# Shaping a minibinder for a TetR-type protein

A phenylalanine stands out on one helix of the target, an HTH tetR-type domain-containing protein, offering a broad aromatic face beside a positively charged arginine. A 66-residue minibinder is modelled against this site. All structures and binding outcomes here come from computation, and none from measurement.

Target sequence: MTDSPRGAARTEAIMRATLELGAEIGYAKLSIEAIAARAGAGKHTVYRRWPSKGALLMDSLLHLHRSSLDYPDTGDIVADLRTQIHAAVDLLGNPPFGPLYRALIGEAQHDPALAEALNERFIAPQTEMTLARLRTARDQGLLSPSLDLDLAMAVLSGPLYFRFLITREPLTHEYVDRLLQSLFDGMGAR

Starting binder sequence: DFDFDRDFDDDNFFDDFLDFADYVRRRYSPEIAEIITGAALYAAMTGNFRRFLRLFASRGFRRFFR

Here is the predicted structure of the unmutated complex.
Amino acid sequence: MTDSPRGAARTEAIMRATLELGAEIGYAKLSIEAIAARAGAGKHTVYRRWPSKGALLMDSLLHLHRSSLDYPDTGDIVADLRTQIHAAVDLLGNPPFGPLYRALIGEAQHDPALAEALNERFIAPQTEMTLARLRTARDQGLLSPSLDLDLAMAVLSGPLYFRFLITREPLTHEYVDRLLQSLFDGMGAR
Amino acid sequence: DFDFDRDFDDDNFFDDFLDFADYVRRRYSPEIAEIITGAALYAAMTGNFRRFLRLFASRGFRRFFR
Repeated sequence: MTDSPRGAARTEAIMRATLELGAEIGYAKLSIEAIAARAGAGKHTVYRRWPSKGALLMDSLLHLHRSSLDYPDTGDIVADLRTQIHAAVDLLGNPPFGPLYRALIGEAQHDPALAEALNERFIAPQTEMTLARLRTARDQGLLSPSLDLDLAMAVLSGPLYFRFLITREPLTHEYVDRLLQSLFDGMGAR
Repeated sequence: DFDFDRDFDDDNFFDDFLDFADYVRRRYSPEIAEIITGAALYAAMTGNFRRFLRLFASRGFRRFFR
């Protein structure tokens, strides 16, 4: 679980090189060899930890953006979700995260093990975190006791992914606020 | 028109999803159609397409969109 201090610094350097080089040349041209060279690391050191560039990219995105994914819990579920989703669209809508995450999703379509890992390590935990917050708000009387949380997730998350992956229309805070208004005005205790 | 009483298959949703997407494109403003379509696709990919379409056909849907 925990690297030694020297191993942690090396791991950090490799992941930073991955995002920097990915931003410079794009996912398609990215290679383990180029990443290792940029990081000042041996190729075998990288392969020992990550079986593919997709796996390395996934770890790099999740690790180096972890603070942007560590959302506040102030007890105000509307404000907390707004902060969470605003932060999410800032990541999705901007380099280096957005384009590289989109490329990772594309790679996952050709790599079932990567797809499973991406779901287990990122998508499912993020979904469960949001569902747990919505469930807590419902228990506190802030949301309708009859709220179907799976369908609420579809209404909240679906349009964002549709823009991100399909239409490529801008992911804006205004769009998020409209989605949240629909959720809490239509599904809330208010 | 779209048949909401169709026997939808959550494991083989793609053609039904395309029919639904076309239905909403013709009925709603571009932005609202995009929101409905995105929600429907997410529901379909998470095994909730049939449940989403029942919600959409009910009065509850009207509360979420203008």

Residues numbered up to 66 belong to the binder, and all higher numbers to the target. The binder's second helix starts out lying across the target's Val155, Pro159 and that phenylalanine, Phe162, while its third helix meets Leu151. Each variant is made from the best design so far and compared with it.

## p.Glu34Trp

The predicted change in binding for p.Glu34Trp is a large decrease. Glu34, on the second helix, rests against the target's Phe162 and Arg163, forms a salt bridge with Arg163 and hydrogen-bonds to Thr167. With tryptophan, the model cannot place the binder reliably. Losing the charge pair and adding a bulky ring are both plausible causes. Glu34 stays.

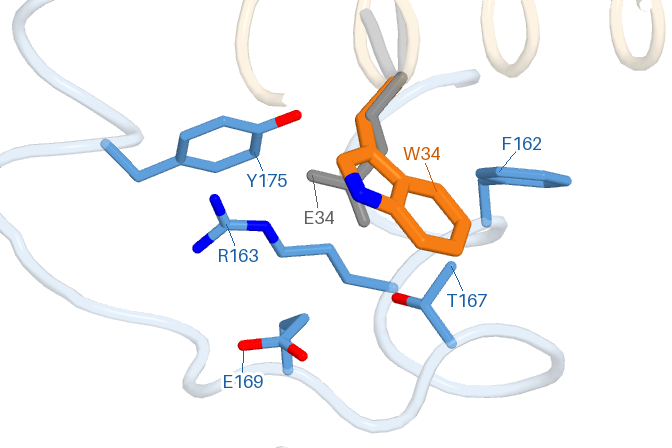
The p.Glu34Trp variant is laid onto the earlier pose near Phe162, Arg163 and Thr167, with the old side chain gray, the new one orange and target residues blue. In every panel, a dashed line is a polar contact in that particular model; some don't hold up in repeat predictions, and the text doesn't count them.

## p.Val24Ala and p.Arg59Val

When p.Val24Ala and p.Arg59Val are introduced together, predicted binding improves. Neither position, on the first and third helices respectively, touches the target consistently before or after. Elsewhere, binder Glu31 settles against Tyr175 and Arg178, and Phe65 against Val155, while Glu34 loses its bond to Thr167 and Phe64 leaves Gly186. The effect looks indirect and cannot be assigned to either replacement alone. Both are carried forward.

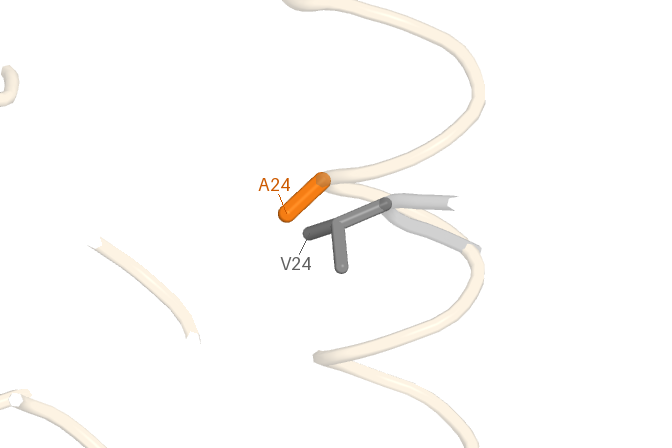
The site of p.Val24Ala, with no target residue close enough to draw.

## p.Gly38Ser

It seems that p.Gly38Ser is unfavorable to predicted binding. Gly38, on the second helix, only grazes the target's Gly158, Pro159 and Phe162. Serine presses on Pro159 and Phe162, but neighboring Thr37 loses its contact with Phe162. The helices may sit so close here that even a small side chain forces an adjustment. Glycine is retained.

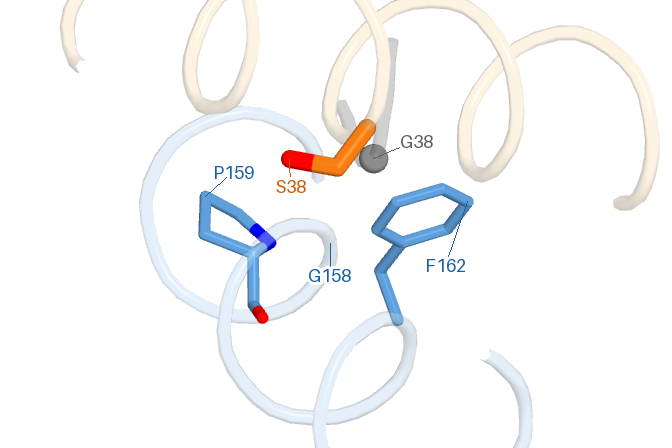
The p.Gly38Ser replacement opposite Gly158, Pro159 and Phe162.

## p.Phe65Leu

For p.Phe65Leu, the computed result is a large drop in binding. Phe65, in the binder's C-terminal loop, occupies a hydrophobic pocket formed by the target's Leu147, Ala152, Val155, Leu156, Leu183 and Phe184. Leucine makes no lasting contact, and the binder shifts position. Although hydrophobic, it probably lacks the reach and flat shape that hold the loop there. The variant is dropped.

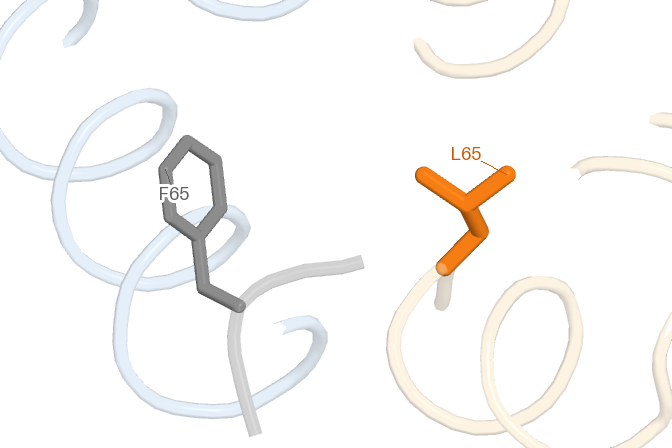
The p.Phe65Leu replacement, with the old binder laid onto the new pose and no target residue near enough to draw.

## p.Phe65Met

With p.Phe65Met in the best design so far, predicted binding is greatly weakened. Methionine misses the pocket and merely brushes the target's Ser182, while binder Phe64 loses Val155. A flexible nonpolar chain appears to be a poor substitute for the rigid ring, so Phe65 remains.

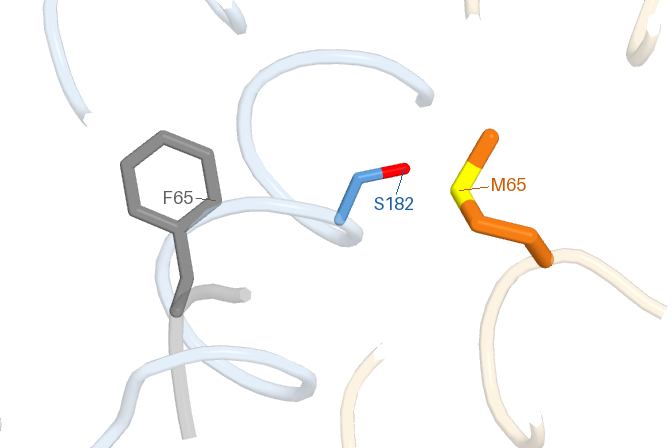
The p.Phe65Met replacement near Ser182, with the old binder laid onto the new pose.

## p.Phe61His

In the model, p.Phe61His appears unfavorable to binding. Phe61, in the same loop, lies against the target's Val155 and Met187, whereas histidine holds no consistent contact. Its smaller, more polar ring probably gains less from covering these greasy side chains. Phe61 is kept.

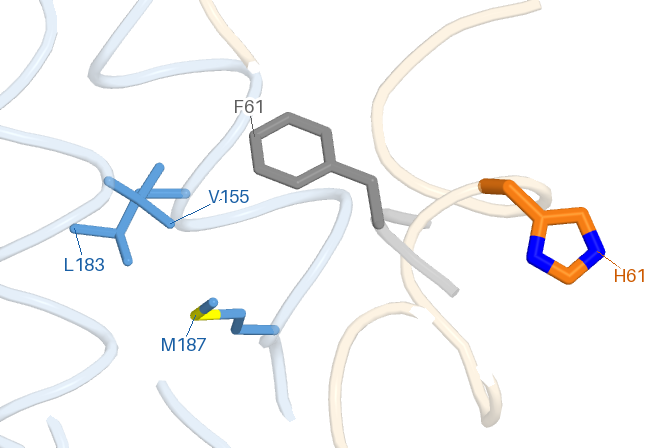
The p.Phe61His replacement with Val155, Leu183 and Met187.

## p.Arg63Ser

The predicted change for p.Arg63Ser is essentially none. Loop residue Arg63 sits close to the target's Arg190, bringing like charges together. Serine removes that pairing and just skims Gly186. Perhaps the repulsion costs little because water screens it. The replacement is not adopted.

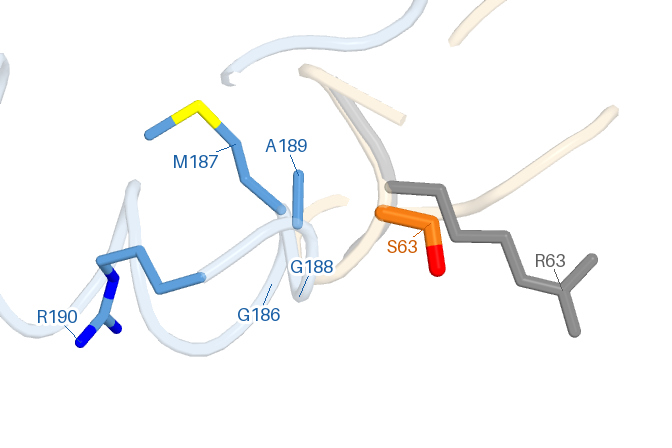
The p.Arg63Ser replacement beside the target stretch from Gly186 to Arg190.

## p.Leu41Trp

When p.Leu41Trp is introduced, computed binding improves. Leu41, on the second helix, contacts only the target's Phe162. Tryptophan keeps that contact and extends to Tyr161 and Ile166. Its broad double ring likely covers hydrophobic surface that leucine cannot reach. This variant becomes the best design so far.

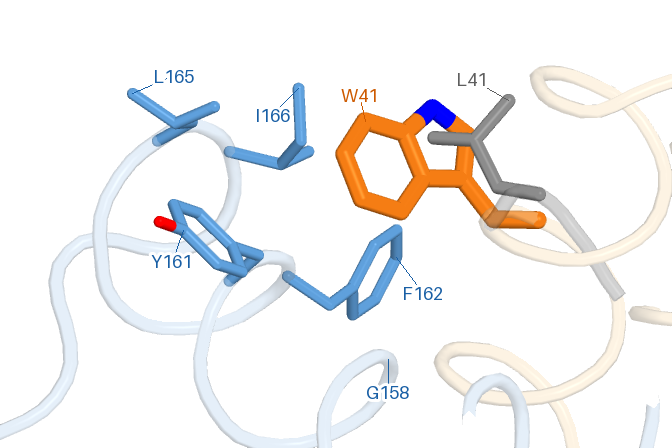
The p.Leu41Trp replacement among Gly158, Tyr161, Phe162, Leu165 and Ile166.

## p.Gly38Ser with Trp41 in place

It seems that p.Gly38Ser, placed in this design, is inconsequential for predicted binding. Serine again meets Pro159 and Phe162 and costs Thr37 its contact. Binder Ile35 also loses Pro159 and Tyr175, while Ala39 gains Ala154 and Phe52 gains Leu151. These exchanges may balance, showing how a replacement's effect can depend on its background. Gly38 stays.

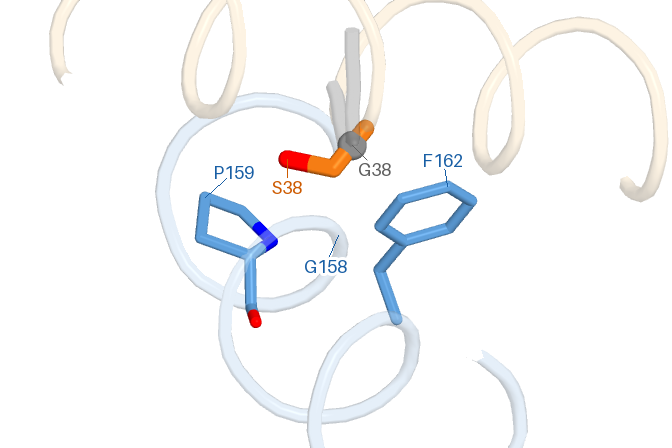
The p.Gly38Ser replacement facing Gly158, Pro159 and Phe162.

## p.Ala43Trp and p.Phe64Tyr

For p.Ala43Trp together with p.Phe64Tyr, predicted binding falls sharply. On the second helix, Ala43 scarcely reaches the target's Ala154, whereas tryptophan lies against Asp150, Leu151 and Ala154. In the loop, Phe64 covers Leu147, Leu151, Ala152 and Val155, but tyrosine ends up on Gly186. The binder moves, and its Tyr42 loses Met153 and Ser157.

Tryptophan may crowd the loop, or tyrosine's hydroxyl may suit the nonpolar patch poorly. This variant cannot separate the two, and neither is kept.

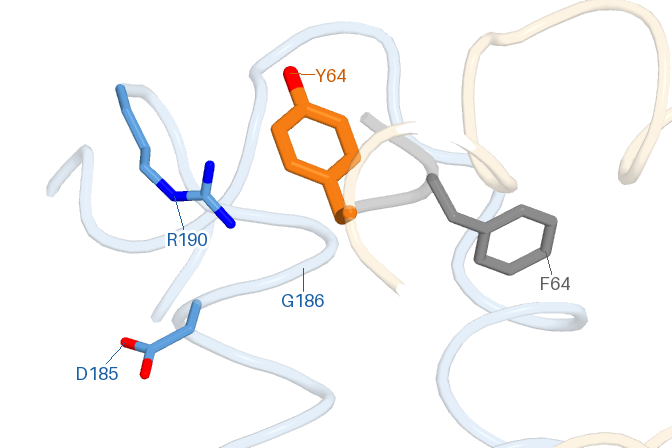
The p.Phe64Tyr replacement near Asp185, Gly186 and Arg190, with the old binder laid onto the new pose.

## p.Tyr42Glu

Introducing p.Tyr42Glu greatly weakens modelled binding. Tyr42, on the second helix, spreads over the target's Met153, Ala154, Ser157 and Gly158. Glutamate retains only Ala154 and Gly158, and binder Ile35 loses Pro159. Small target residues leave a shallow surface that seems suited to a ring and offers no positive partner for a carboxylate. Tyr42 remains.

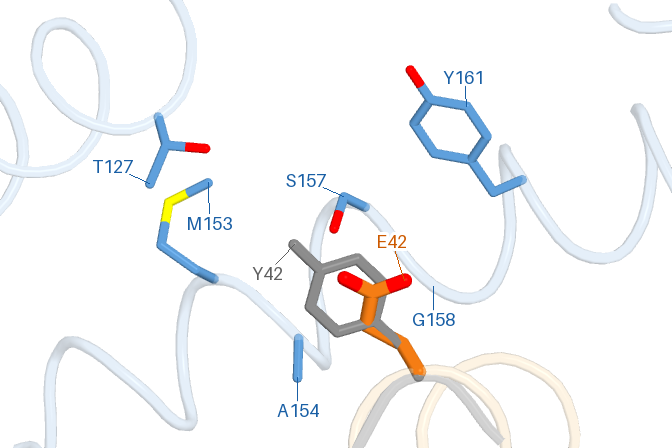
The p.Tyr42Glu replacement near Met153, Ala154, Ser157 and Gly158.

## p.Arg27Tyr

It appears that p.Arg27Tyr makes little difference to predicted binding. Arg27, on the first helix, leans on Ala189 near the target's C-terminus. Tyrosine makes no regular contact, while binder Phe52 picks up Leu151. The contact with Ala189 looks dispensable, but with no gain the design stays as it is.

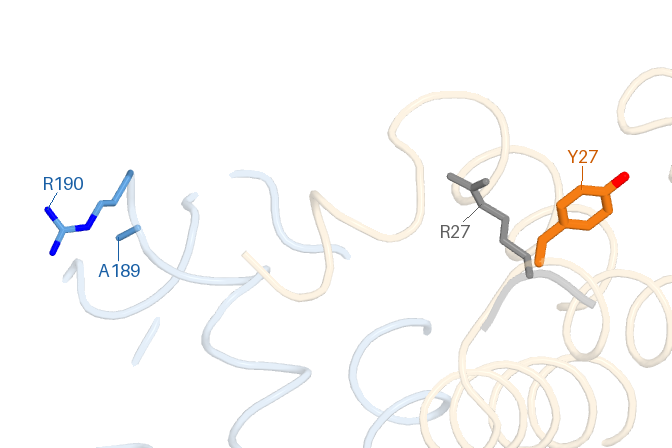
The p.Arg27Tyr replacement near Ala189 and Arg190.

## p.Phe65Tyr

The computed change in binding for p.Phe65Tyr is a decrease. In the best design so far, Phe65's pocket also includes the target's Leu143, and its backbone hydrogen-bonds to that of Ser144. Tyrosine sustains none of these contacts, the binder shifts, and Phe64 loses Leu151. The added hydroxyl probably finds neither room nor a partner among the nonpolar walls, so an aromatic ring alone seems insufficient. Phe65 is retained.

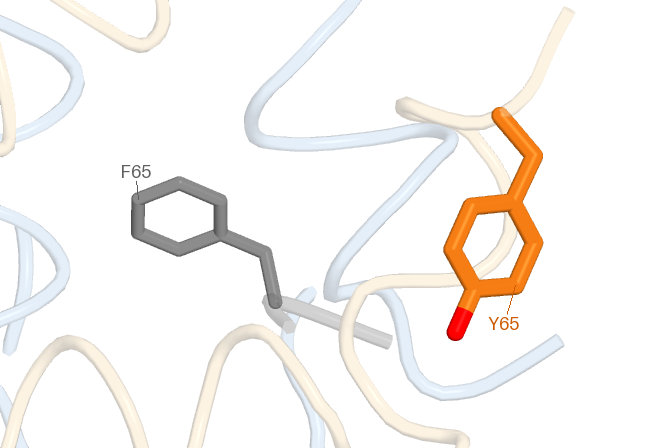
The p.Phe65Tyr replacement, with the old binder laid onto the new pose and no target residue close enough to show.

## p.Gly38Gln

When p.Gly38Gln is introduced, predicted binding is much weaker. Like serine, glutamine presses on Pro159 and Phe162. Despite some new contacts elsewhere, binder Glu31 loses its salt bridge to Arg178, and Glu34 no longer rests against Arg163. The longer side chain may wedge the helices apart, which fits serine's milder effects. Glycine stays.

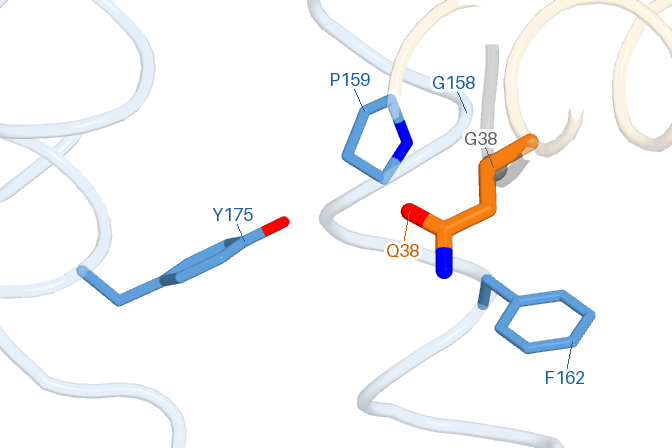
The p.Gly38Gln replacement with Gly158, Pro159, Phe162 and Tyr175.

## p.Arg26Gln and p.Phe65Thr

Together, p.Arg26Gln and p.Phe65Thr seem unfavorable to predicted binding. Position 26, on the first helix, has no stable target contact with either residue. Thr65 gives up the pocket and the Ser144 bond, the binder is displaced, and Phe64 loses Leu151 and Val155. Small, polar threonine is the likelier cause given the other results at position 65, though this pair does not isolate it. Both are discarded.

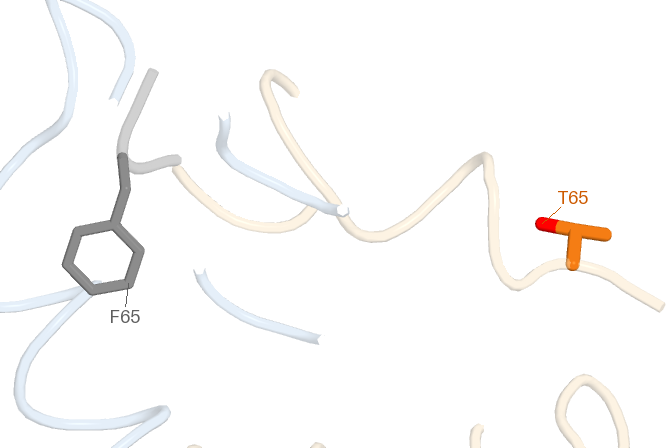
The p.Phe65Thr replacement, with the old binder laid onto the new pose and no target residue within drawing range.

## p.Phe64Ile

The predicted change in binding for p.Phe64Ile is an increase. Isoleucine keeps phenylalanine's contacts with the target's Leu151 and Val155 but releases Leu147 and Ala152. Elsewhere, binder Trp41 gains Leu165, Glu34 gains Tyr175 and Ala39 gains Ala154, while Ile35 loses Tyr175, Tyr42 loses Met153 and Arg51 loses Leu151. A compact hydrophobic side chain may let the binder seat better, though these mixed changes do not fully explain the gain. The replacement is kept.

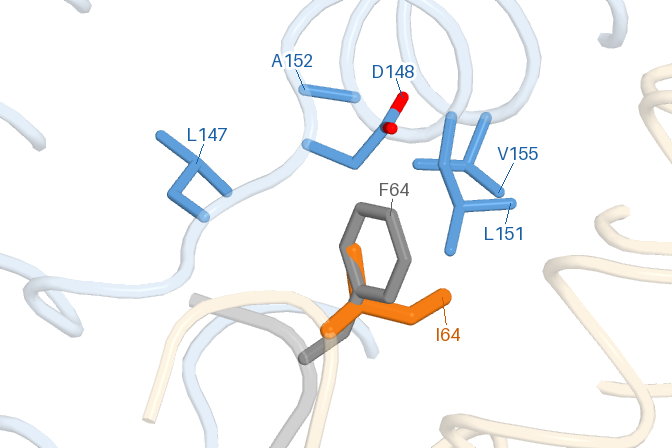
The p.Phe64Ile replacement near Leu147, Leu151, Ala152 and Val155.

## The resulting design

The best design overall carries p.Val24Ala, p.Leu41Trp, p.Arg59Val and p.Phe64Ile. It is predicted to bind far better than the starting design, with a confidently modelled interface.

Final binder sequence: DFDFDRDFDDDNFFDDFLDFADYARRRYSPEIAEIITGAAWYAAMTGNFRRFLRLFASVGFRRIFR

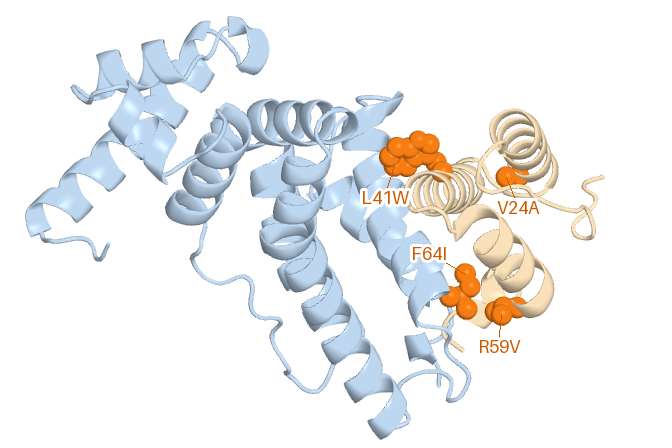
The whole final complex, with the target pale blue, the binder pale orange and side chains that differ from the start as orange spheres.

## What this target wants from a binder

The predictions favor a close-fitting helix paired with a hydrophobic loop. On the helix, they favor tryptophan at binder position 41 over the target's Tyr161, Phe162, Leu165 and Ile166, tyrosine at 42 over Ala154, Ser157 and Gly158, and glycine at 38, where space looks tight. In the loop, they favor phenylalanine at 65 for the pocket lined by Leu156, Leu183 and Phe184, phenylalanine at 61, and isoleucine at 64 against Leu151 and Val155.

Complementary charges border this core in the final model. Binder Glu31 pairs with Arg178, Glu34 with Arg163, Arg51 with Asp148 and Asp150, and Arg62 with Asp185, though only Glu34 is tested by replacement.

The predictions argue against tryptophan at 34, a long side chain at 38, a negative charge at 42, histidine at 61, and even conservative substitutes for Phe65.